The starting design is a helical minibinder of 91 residues that rests its second and third helices against the target, a bacterial PBS lyase. Every structure and outcome described here is a computational prediction, and none comes from an assay.

Target sequence: MRNKKDTYISKEDFIKVIADFIEMGHIENIAAMFRQDKENYLLCGDLISDERYMVRIGMAVLFEELSRCNPHDLPLAIPSLRAKLRSETNYVRGDAATLLGIIGTDEAREPLKSLLNDPDRQVVEIVQDILSCP

Starting binder: PKSIEELQEEAKKILDELKELGGNVYINVLFPYLREAVKDKDPNMFRRLIRIAKIFKRAYRDYTNDEEIIELYEKFLELLKEMLEIVEENQ

Predicted complex (target, then binder):
Amino acid sequence: MRNKKDTYISKEDFIKVIADFIEMGHIENIAAMFRQDKENYLLCGDLISDERYMVRIGMAVLFEELSRCNPHDLPLAIPSLRAKLRSETNYVRGDAATLLGIIGTDEAREPLKSLLNDPDRQVVEIVQDILSCP
Amino acid sequence: PKSIEELQEEAKKILDELKELGGNVYINVLFPYLREAVKDKDPNMFRRLIRIAKIFKRAYRDYTNDEEIIELYEKFLELLKEMLEIVEENQ
Repeated sequence: MRNKKDTYISKEDFIKVIADFIEMGHIENIAAMFRQDKENYLLCGDLISDERYMVRIGMAVLFEELSRCNPHDLPLAIPSLRAKLRSETNYVRGDAATLLGIIGTDEAREPLKSLLNDPDRQVVEIVQDILSCP
Repeated sequence: PKSIEELQEEAKKILDELKELGGNVYINVLFPYLREAVKDKDPNMFRRLIRIAKIFKRAYRDYTNDEEIIELYEKFLELLKEMLEIVEENQ
């Protein structure tokens, strides 16, 4: 029931709070949370699965901010984002690919090669643009 | 042929229109990004902008079929690609 740390929040509720802040435009608050607790990078796959377009937009903005301020931590998001490259939902695959492109390491870029044959034309275009850039 | 500063002004007018139409609080982030990209003549910053603008456009298309907004993003992307070409030619 309750966490030993004075606060009880389910993982699902915590993800919802983060997504709500992103929808409202509070990127700096979320970037600060990621700087303070690196385990938050594990939530990125769930966050990009949110159907609200403002959360999708805000995740890209968050990653641009993190890539400028904390570039060495971004690879922590790779496992959860890579898992979303096989999502049934085309925009989740495209958004996962975009965020992996922002991370930009060889590890982030390697799984994108399989999406060059994605059935969704926008996903293919996204991946082509990423892989054509150094 | 237009200069990069003329293209920048056109792109800024499109951002102003997108901001006035509403629905995306993150439009405000694009203004300083565009200014920095042009100031530094940085092709990677233009590629970054193009990537983000494509996400903005795609997200809008998935949730709203407002052709005015989609058309503004398409014009913005065209201007960014023209600016990127100018910057790459001068590298």

Binder Y26, V29, F56 and A59 cover a largely hydrophobic patch that includes target Y53, M54, I57 and V61. Charged pairs surround it: binder R48 and R51 meet target E64, E36 meets target R68, K54 meets target E125 and D129, R58 meets target D95, and D62 meets target R56. Below, residues belong to the binder unless labelled as the target's.

## Variant 1: R48L/R58K

Carrying R48L/R58K, the modelled complex appears far less stable than the starting design. No reliable binding arrangement emerges, so the new contacts cannot be read. Leucine cannot form R48's salt bridge to target E64, and lysine may reach target D95 less well than arginine, but their effects cannot be separated.

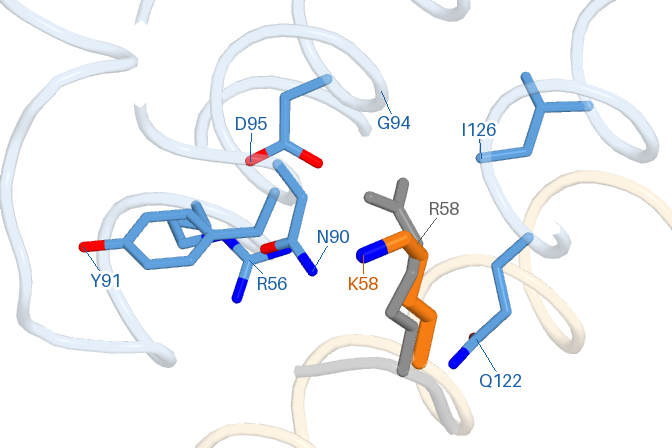
R58K near target R56, D95, Q122 and I126, with the old side chain gray, the new one orange and target residues blue. Dashes in these pictures mark polar contacts in a single prediction; the description keeps to bonds found in a majority of the models.

## Variant 2: Y26F/I55T

For Y26F/I55T, the prediction is little change in binding, and the starting design stays the running best. Phenylalanine loses the hydrogen bond to the backbone of target I22 but keeps the ring's packing. Threonine still touches target A60 and lets go of target T98. Unless the replacements offset each other, the ring at 26 seems to matter more than its hydroxyl.

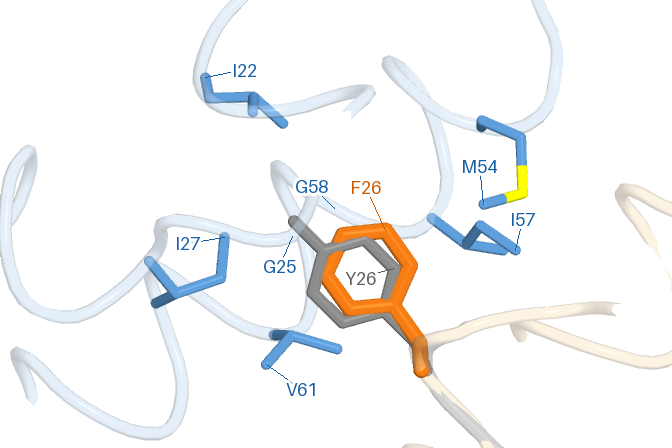
Y26F among target I22, I27, M54, I57 and V61.

## Variant 3: F56Y/R58P

F56Y/R58P brings a large loss of predicted affinity, with no dependable placement on the target. Tyrosine adds a polar hydroxyl to a ring that lay against target I57 and V61. Proline removes the salt bridge to target D95 and probably distorts helix 3. Either could be responsible.

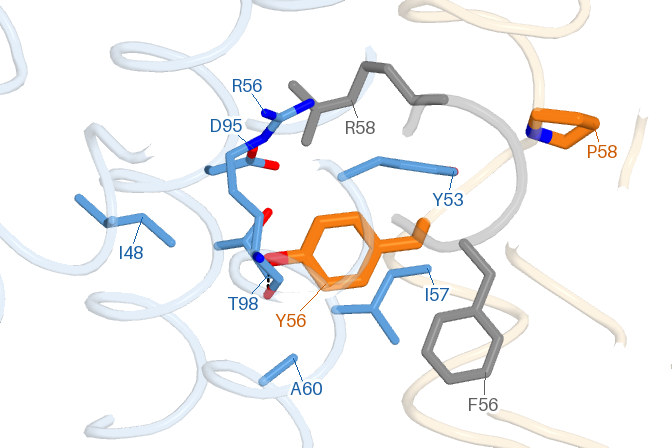
F56Y/R58P with target Y53, R56, I57, A60 and D95.

## Variant 4: D62N

D62N, within the binding region, has a roughly neutral influence on predicted binding and is not kept. The salt bridge to target R56 gives way to a hydrogen bond with target Q122. One polar contact apparently substitutes for the other.

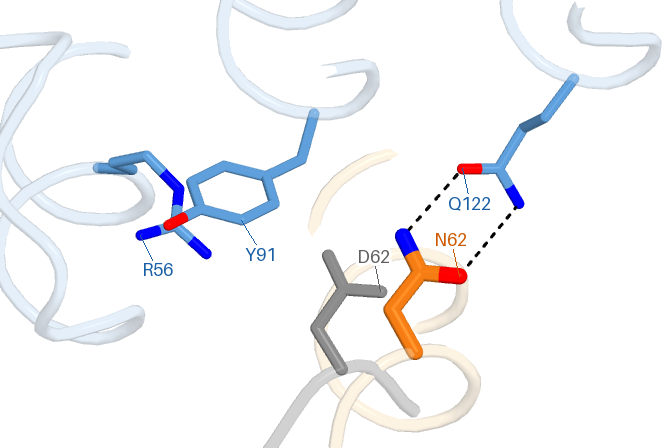
D62N beside target R56, Y91 and Q122.

## Variant 5: A59V

Should the binder carry A59V, its affinity is expected to rise greatly, and this becomes the running best. Alanine in helix 3 touched target Y53 and I57; valine keeps both and also reaches target R56. Its extra methyl groups probably fill space that alanine left open. Nearby, V25 now lies against target M54, and R58 no longer sits close to the like charge of target R56.

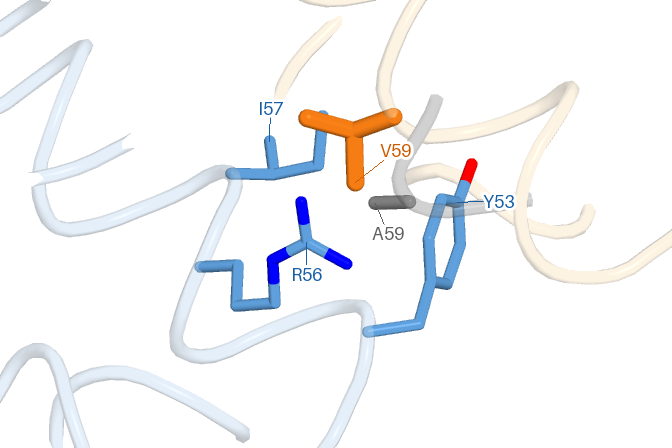
A59V against target Y53, R56 and I57.

## Variant 6: R58Y/Y73F

R58Y/Y73F weakens predicted binding relative to the running best. Tyrosine at 58 lies along target Q122, E125 and I126 but gives up arginine's salt bridge to target D95 and hydrogen bond to target T98. Position 73, in helix 4, makes no lasting target contact with either residue. That points toward position 58, though this pair cannot establish it.

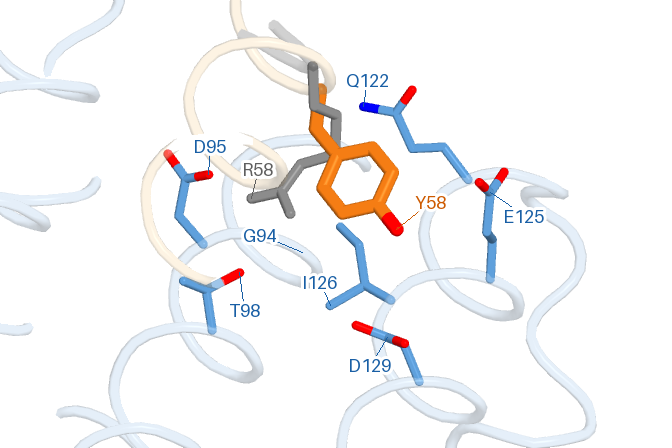
R58Y near target D95, T98, Q122, E125 and I126.

## Variant 7: Y26W

With Y26W, the modelled complex appears less stable than the running best. Tryptophan keeps tyrosine's partners and adds a hydrogen bond to the backbone of target M54, so the contacts do not explain the loss. The larger ring may fit this site only with some strain.

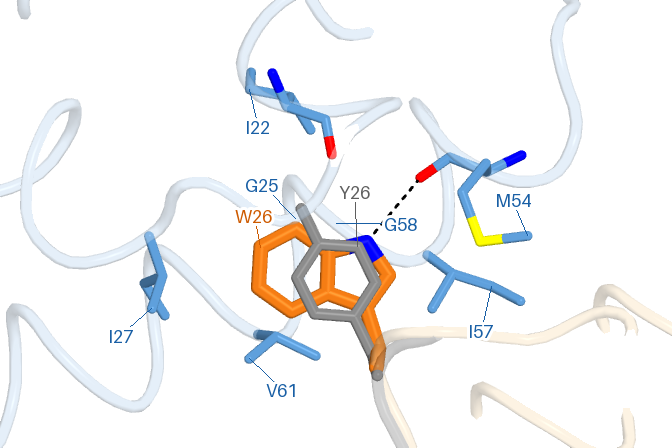
Y26W among target I22, I27, M54, I57 and V61.

## Variant 8: V29A/E36Y

The prediction for V29A/E36Y is sharply reduced binding. Alanine no longer reaches target V61, tyrosine forms nothing in place of the salt bridge to target R68, and Y33 also loses touch with that arginine. Helix 2 thus gives up both hydrophobic and charged contact, and the share of each in the loss is unknown.

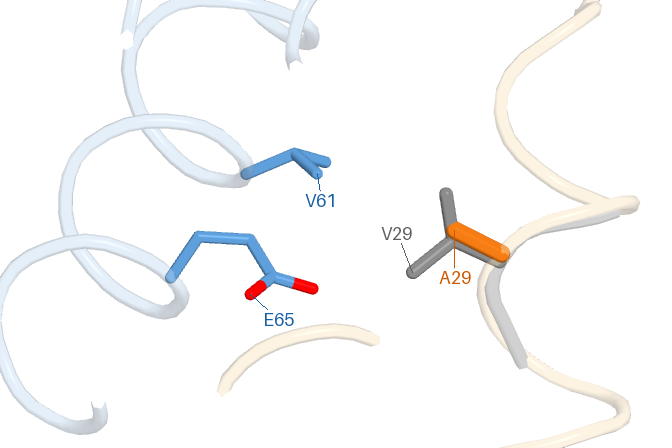
V29A near target V61 and E65.

## Variant 9: M45D/I55T

M45D/I55T gives a gain in predicted affinity and joins A59V in the running best. The contacts offer no clear reason: aspartate loses methionine's packing on target R68, threonine only grazes target I57, A60 and T98, and R58 is left with target I126 as its steady partner. A negative charge may suit the neighbourhood of target R68, but no stable salt bridge appears. Neither replacement is tested alone, so the credit goes to the pair.

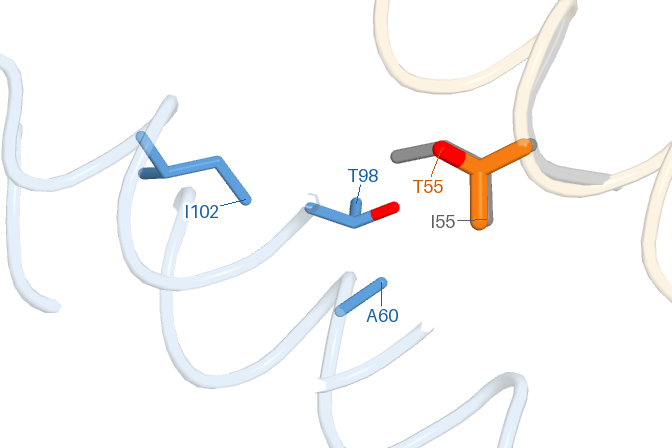
I55T beside target A60, T98 and I102.

## Variant 10: F46L/R58Y

F46L/R58Y, both in helix 3, disfavors binding in the prediction. Position 46 has no regular contact with the target before or after. Tyrosine at 58 adds hydrogen bonds to target Q122 and D129 and packs more widely than arginine, yet the variant falls behind. The lost positive charge or altered packing within the binder could account for this.

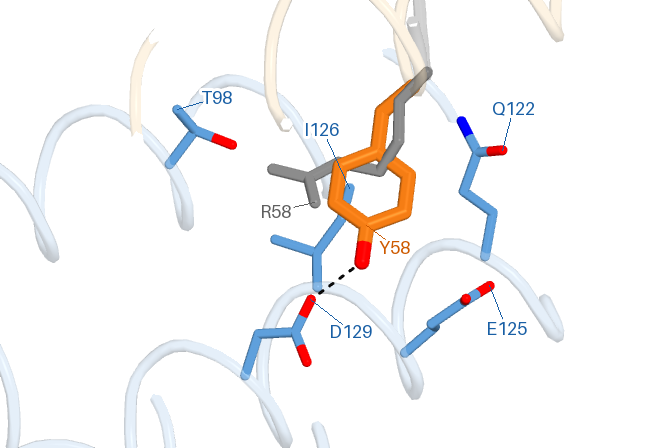
R58Y near target Q122, E125, I126 and D129.

## Variant 11: N24G

If the binder carries N24G, its affinity is expected to fall. This asparagine, in the loop before helix 2, brushes target Y53, M54 and I57, whereas glycine brushes only target M54. So little contact is lost that added flexibility just ahead of Y26 may be the better explanation.

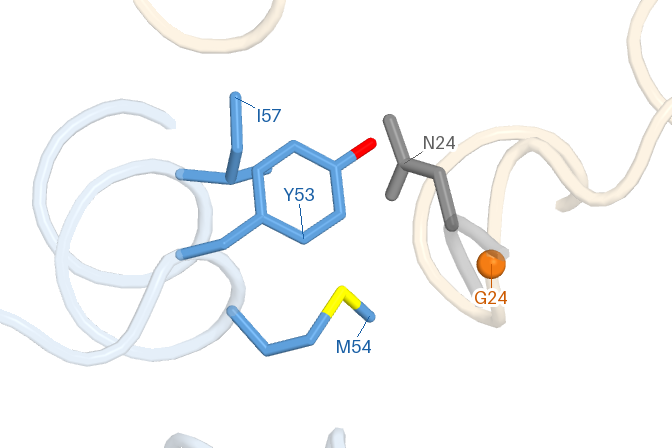
N24G near target Y53, M54 and I57.

## Variant 12: D16E

D16E leaves predicted binding essentially unchanged and is not carried forward. Neither residue at this helix 1 position engages the target, and the charge is conserved, which fits the neutral result.

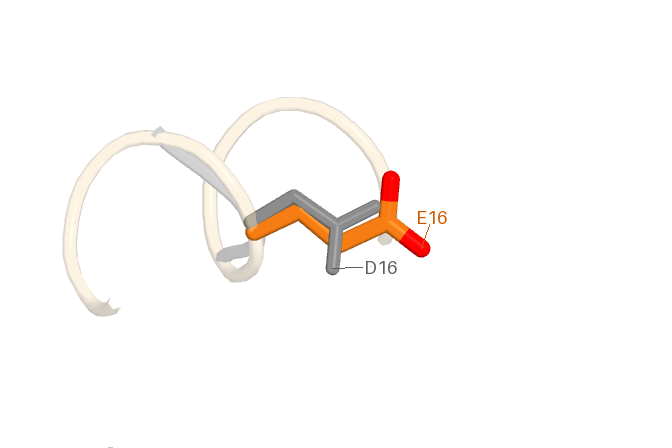
D16E, with no target residue close enough to be drawn.

## Variant 13: Y26Q/R48I

Carrying Y26Q/R48I, the modelled complex appears far less stable than the running best. Glutamine hydrogen-bonds to the backbone of target I22 and M54 but no longer covers target G25 and V61. Isoleucine hardly reaches target E64, whereas R48 formed a salt bridge with it, hydrogen-bonded to target S67 and lay against target R68. Both sites are stripped of contact, and either may drive the loss.

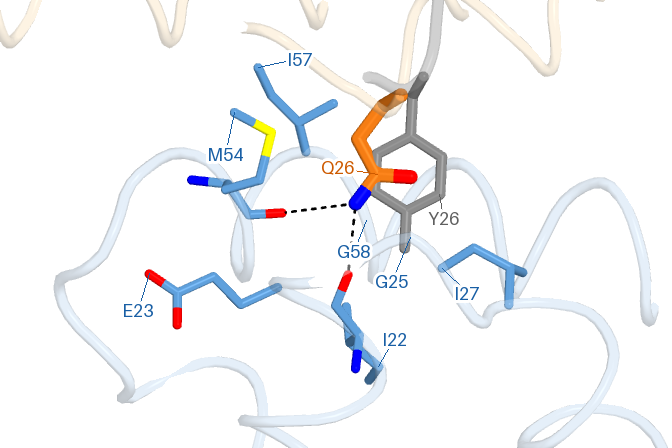
Y26Q among target I22, G25, I27, M54 and I57.

## Variant 14: Y26K/R58M

For Y26K/R58M, the prediction is much weaker binding. Lysine keeps the hydrogen bond to target I22 but loses packing on target G25, I27 and V61, and it brings a charge into a hydrophobic site. Methionine touches target Q122 and I126 without arginine's charge. Despite that second change, the result is consistent with a hydrogen bond being no substitute for the ring at 26.

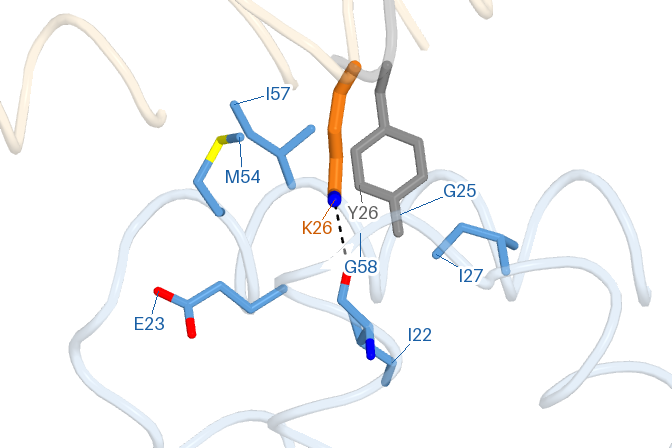
Y26K among target I22, G25, I27, M54 and I57.

## Variant 15: R58Y

R58Y alone gives a loss of predicted affinity, so it could by itself explain variants 6 and 10. Tyrosine again bonds to target Q122 and D129 and lies on target E125 and I126, where arginine steadily touched only target I126. The contacts do not account for the drop. Arginine's charge may help at longer range, given the acidic target D95, E125 and D129 around it.

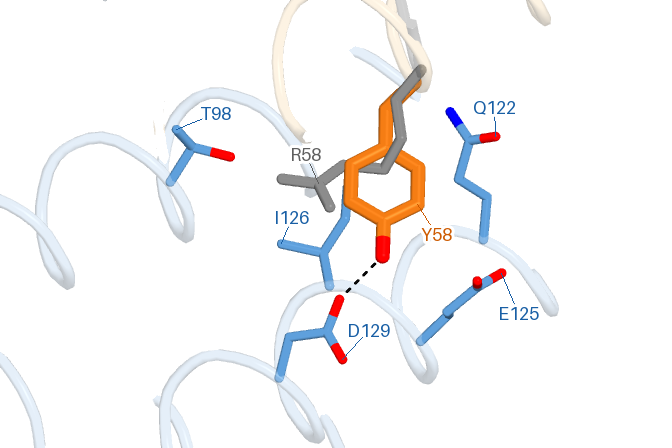
R58Y beside target T98, Q122, E125, I126 and D129.

## Variant 16: V25R/Y26W

V25R/Y26W, at the start of helix 2, is predicted to disfavor binding. Arginine replaces valine's glancing contacts with packing on target M24 and M54 and a hydrogen bond to the backbone of target E23. Tryptophan bonds to the backbone of target M54 in place of target I22. Y26W already fared worse alone, and V25R does not rescue it.

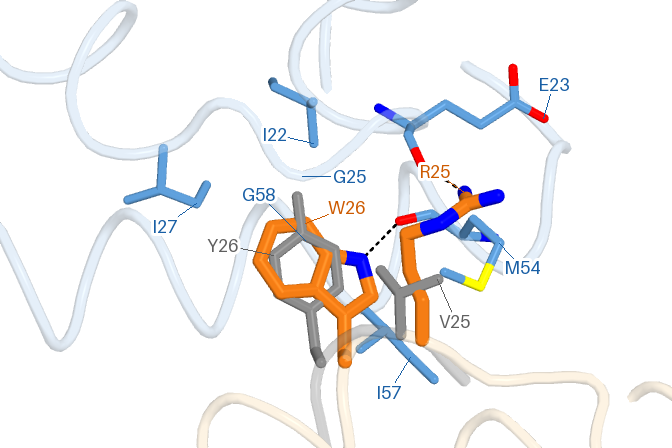
V25R/Y26W with target I22, E23, G25, I27 and M54.

## Variant 17: R58L

Should the binder carry R58L, its affinity is expected to fall. Leucine keeps the contact with target I126 and adds target Q122. As with tyrosine, wider packing fails to replace arginine, which supports the inference that charge matters here.

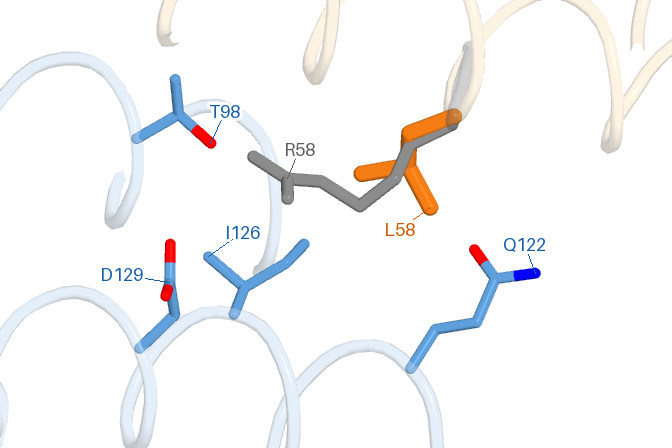
R58L near target T98, Q122, I126 and D129.

## Variant 18: K54E/D62Q

K54E/D62Q weakens predicted binding. Glutamate loses the salt bridge to target D129 and puts a negative charge near that acidic residue. Glutamine trades the salt bridge to target R56 for hydrogen bonds with target R56 and Q122, while V59 loses its packing on target R56. Since an amide at 62 was tolerated earlier, the charge reversal at 54 is the likelier cause, though it is not isolated.

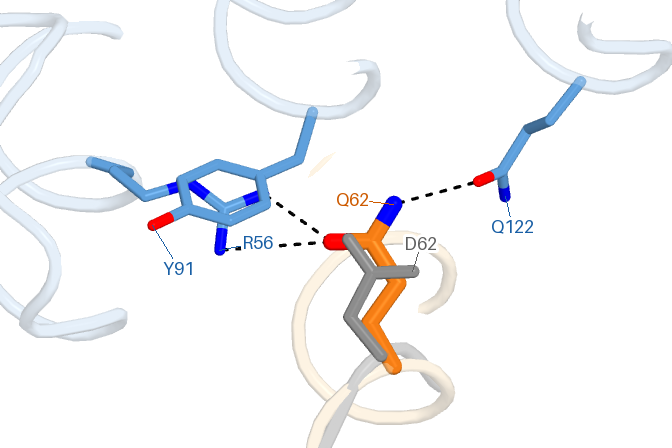
D62Q beside target R56, Y91 and Q122.

## The final design and what the target wants

The best design overall is variant 9, which carries M45D/I55T/A59V. Its predicted binding is far better than that of the start, and its interface is modelled with confidence.

Final binder: PKSIEELQEEAKKILDELKELGGNVYINVLFPYLREAVKDKDPNDFRRLIRIAKTFKRVYRDYTNDEEIIELYEKFLELLKEMLEIVEENQ

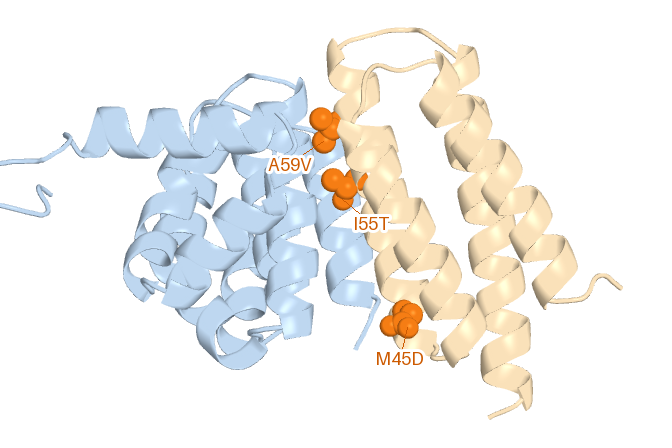
The whole final complex, with the target pale blue, the binder pale orange and the side chains that differ from the start as orange spheres.

The predictions favor a closely fitted hydrophobic centre over target Y53, M54, I57 and V61. Valine at binder position 59 is the clearest single gain. Position 26 suits tyrosine, and probably phenylalanine, while tryptophan does worse and variants with glutamine or lysine do much worse. V29 and F56 cover target V61 and are worth keeping, although each was replaced only as part of a pair. Y60 and Y63 lie against target Y53 and remain untested.

Around that centre, the predictions favor positive side chains facing the target's acidic residues: R48 and R51 at target E64, K54 at target D129, and arginine at 58, where tyrosine and leucine both do worse despite making more contact. Position 62 accepts aspartate or asparagine, and D45 and T55 are best carried together. The changes to avoid are glycine at 24, proline within helix 3, loss of the ring at 26, and removal or reversal of the positive charges along the edge of the interface.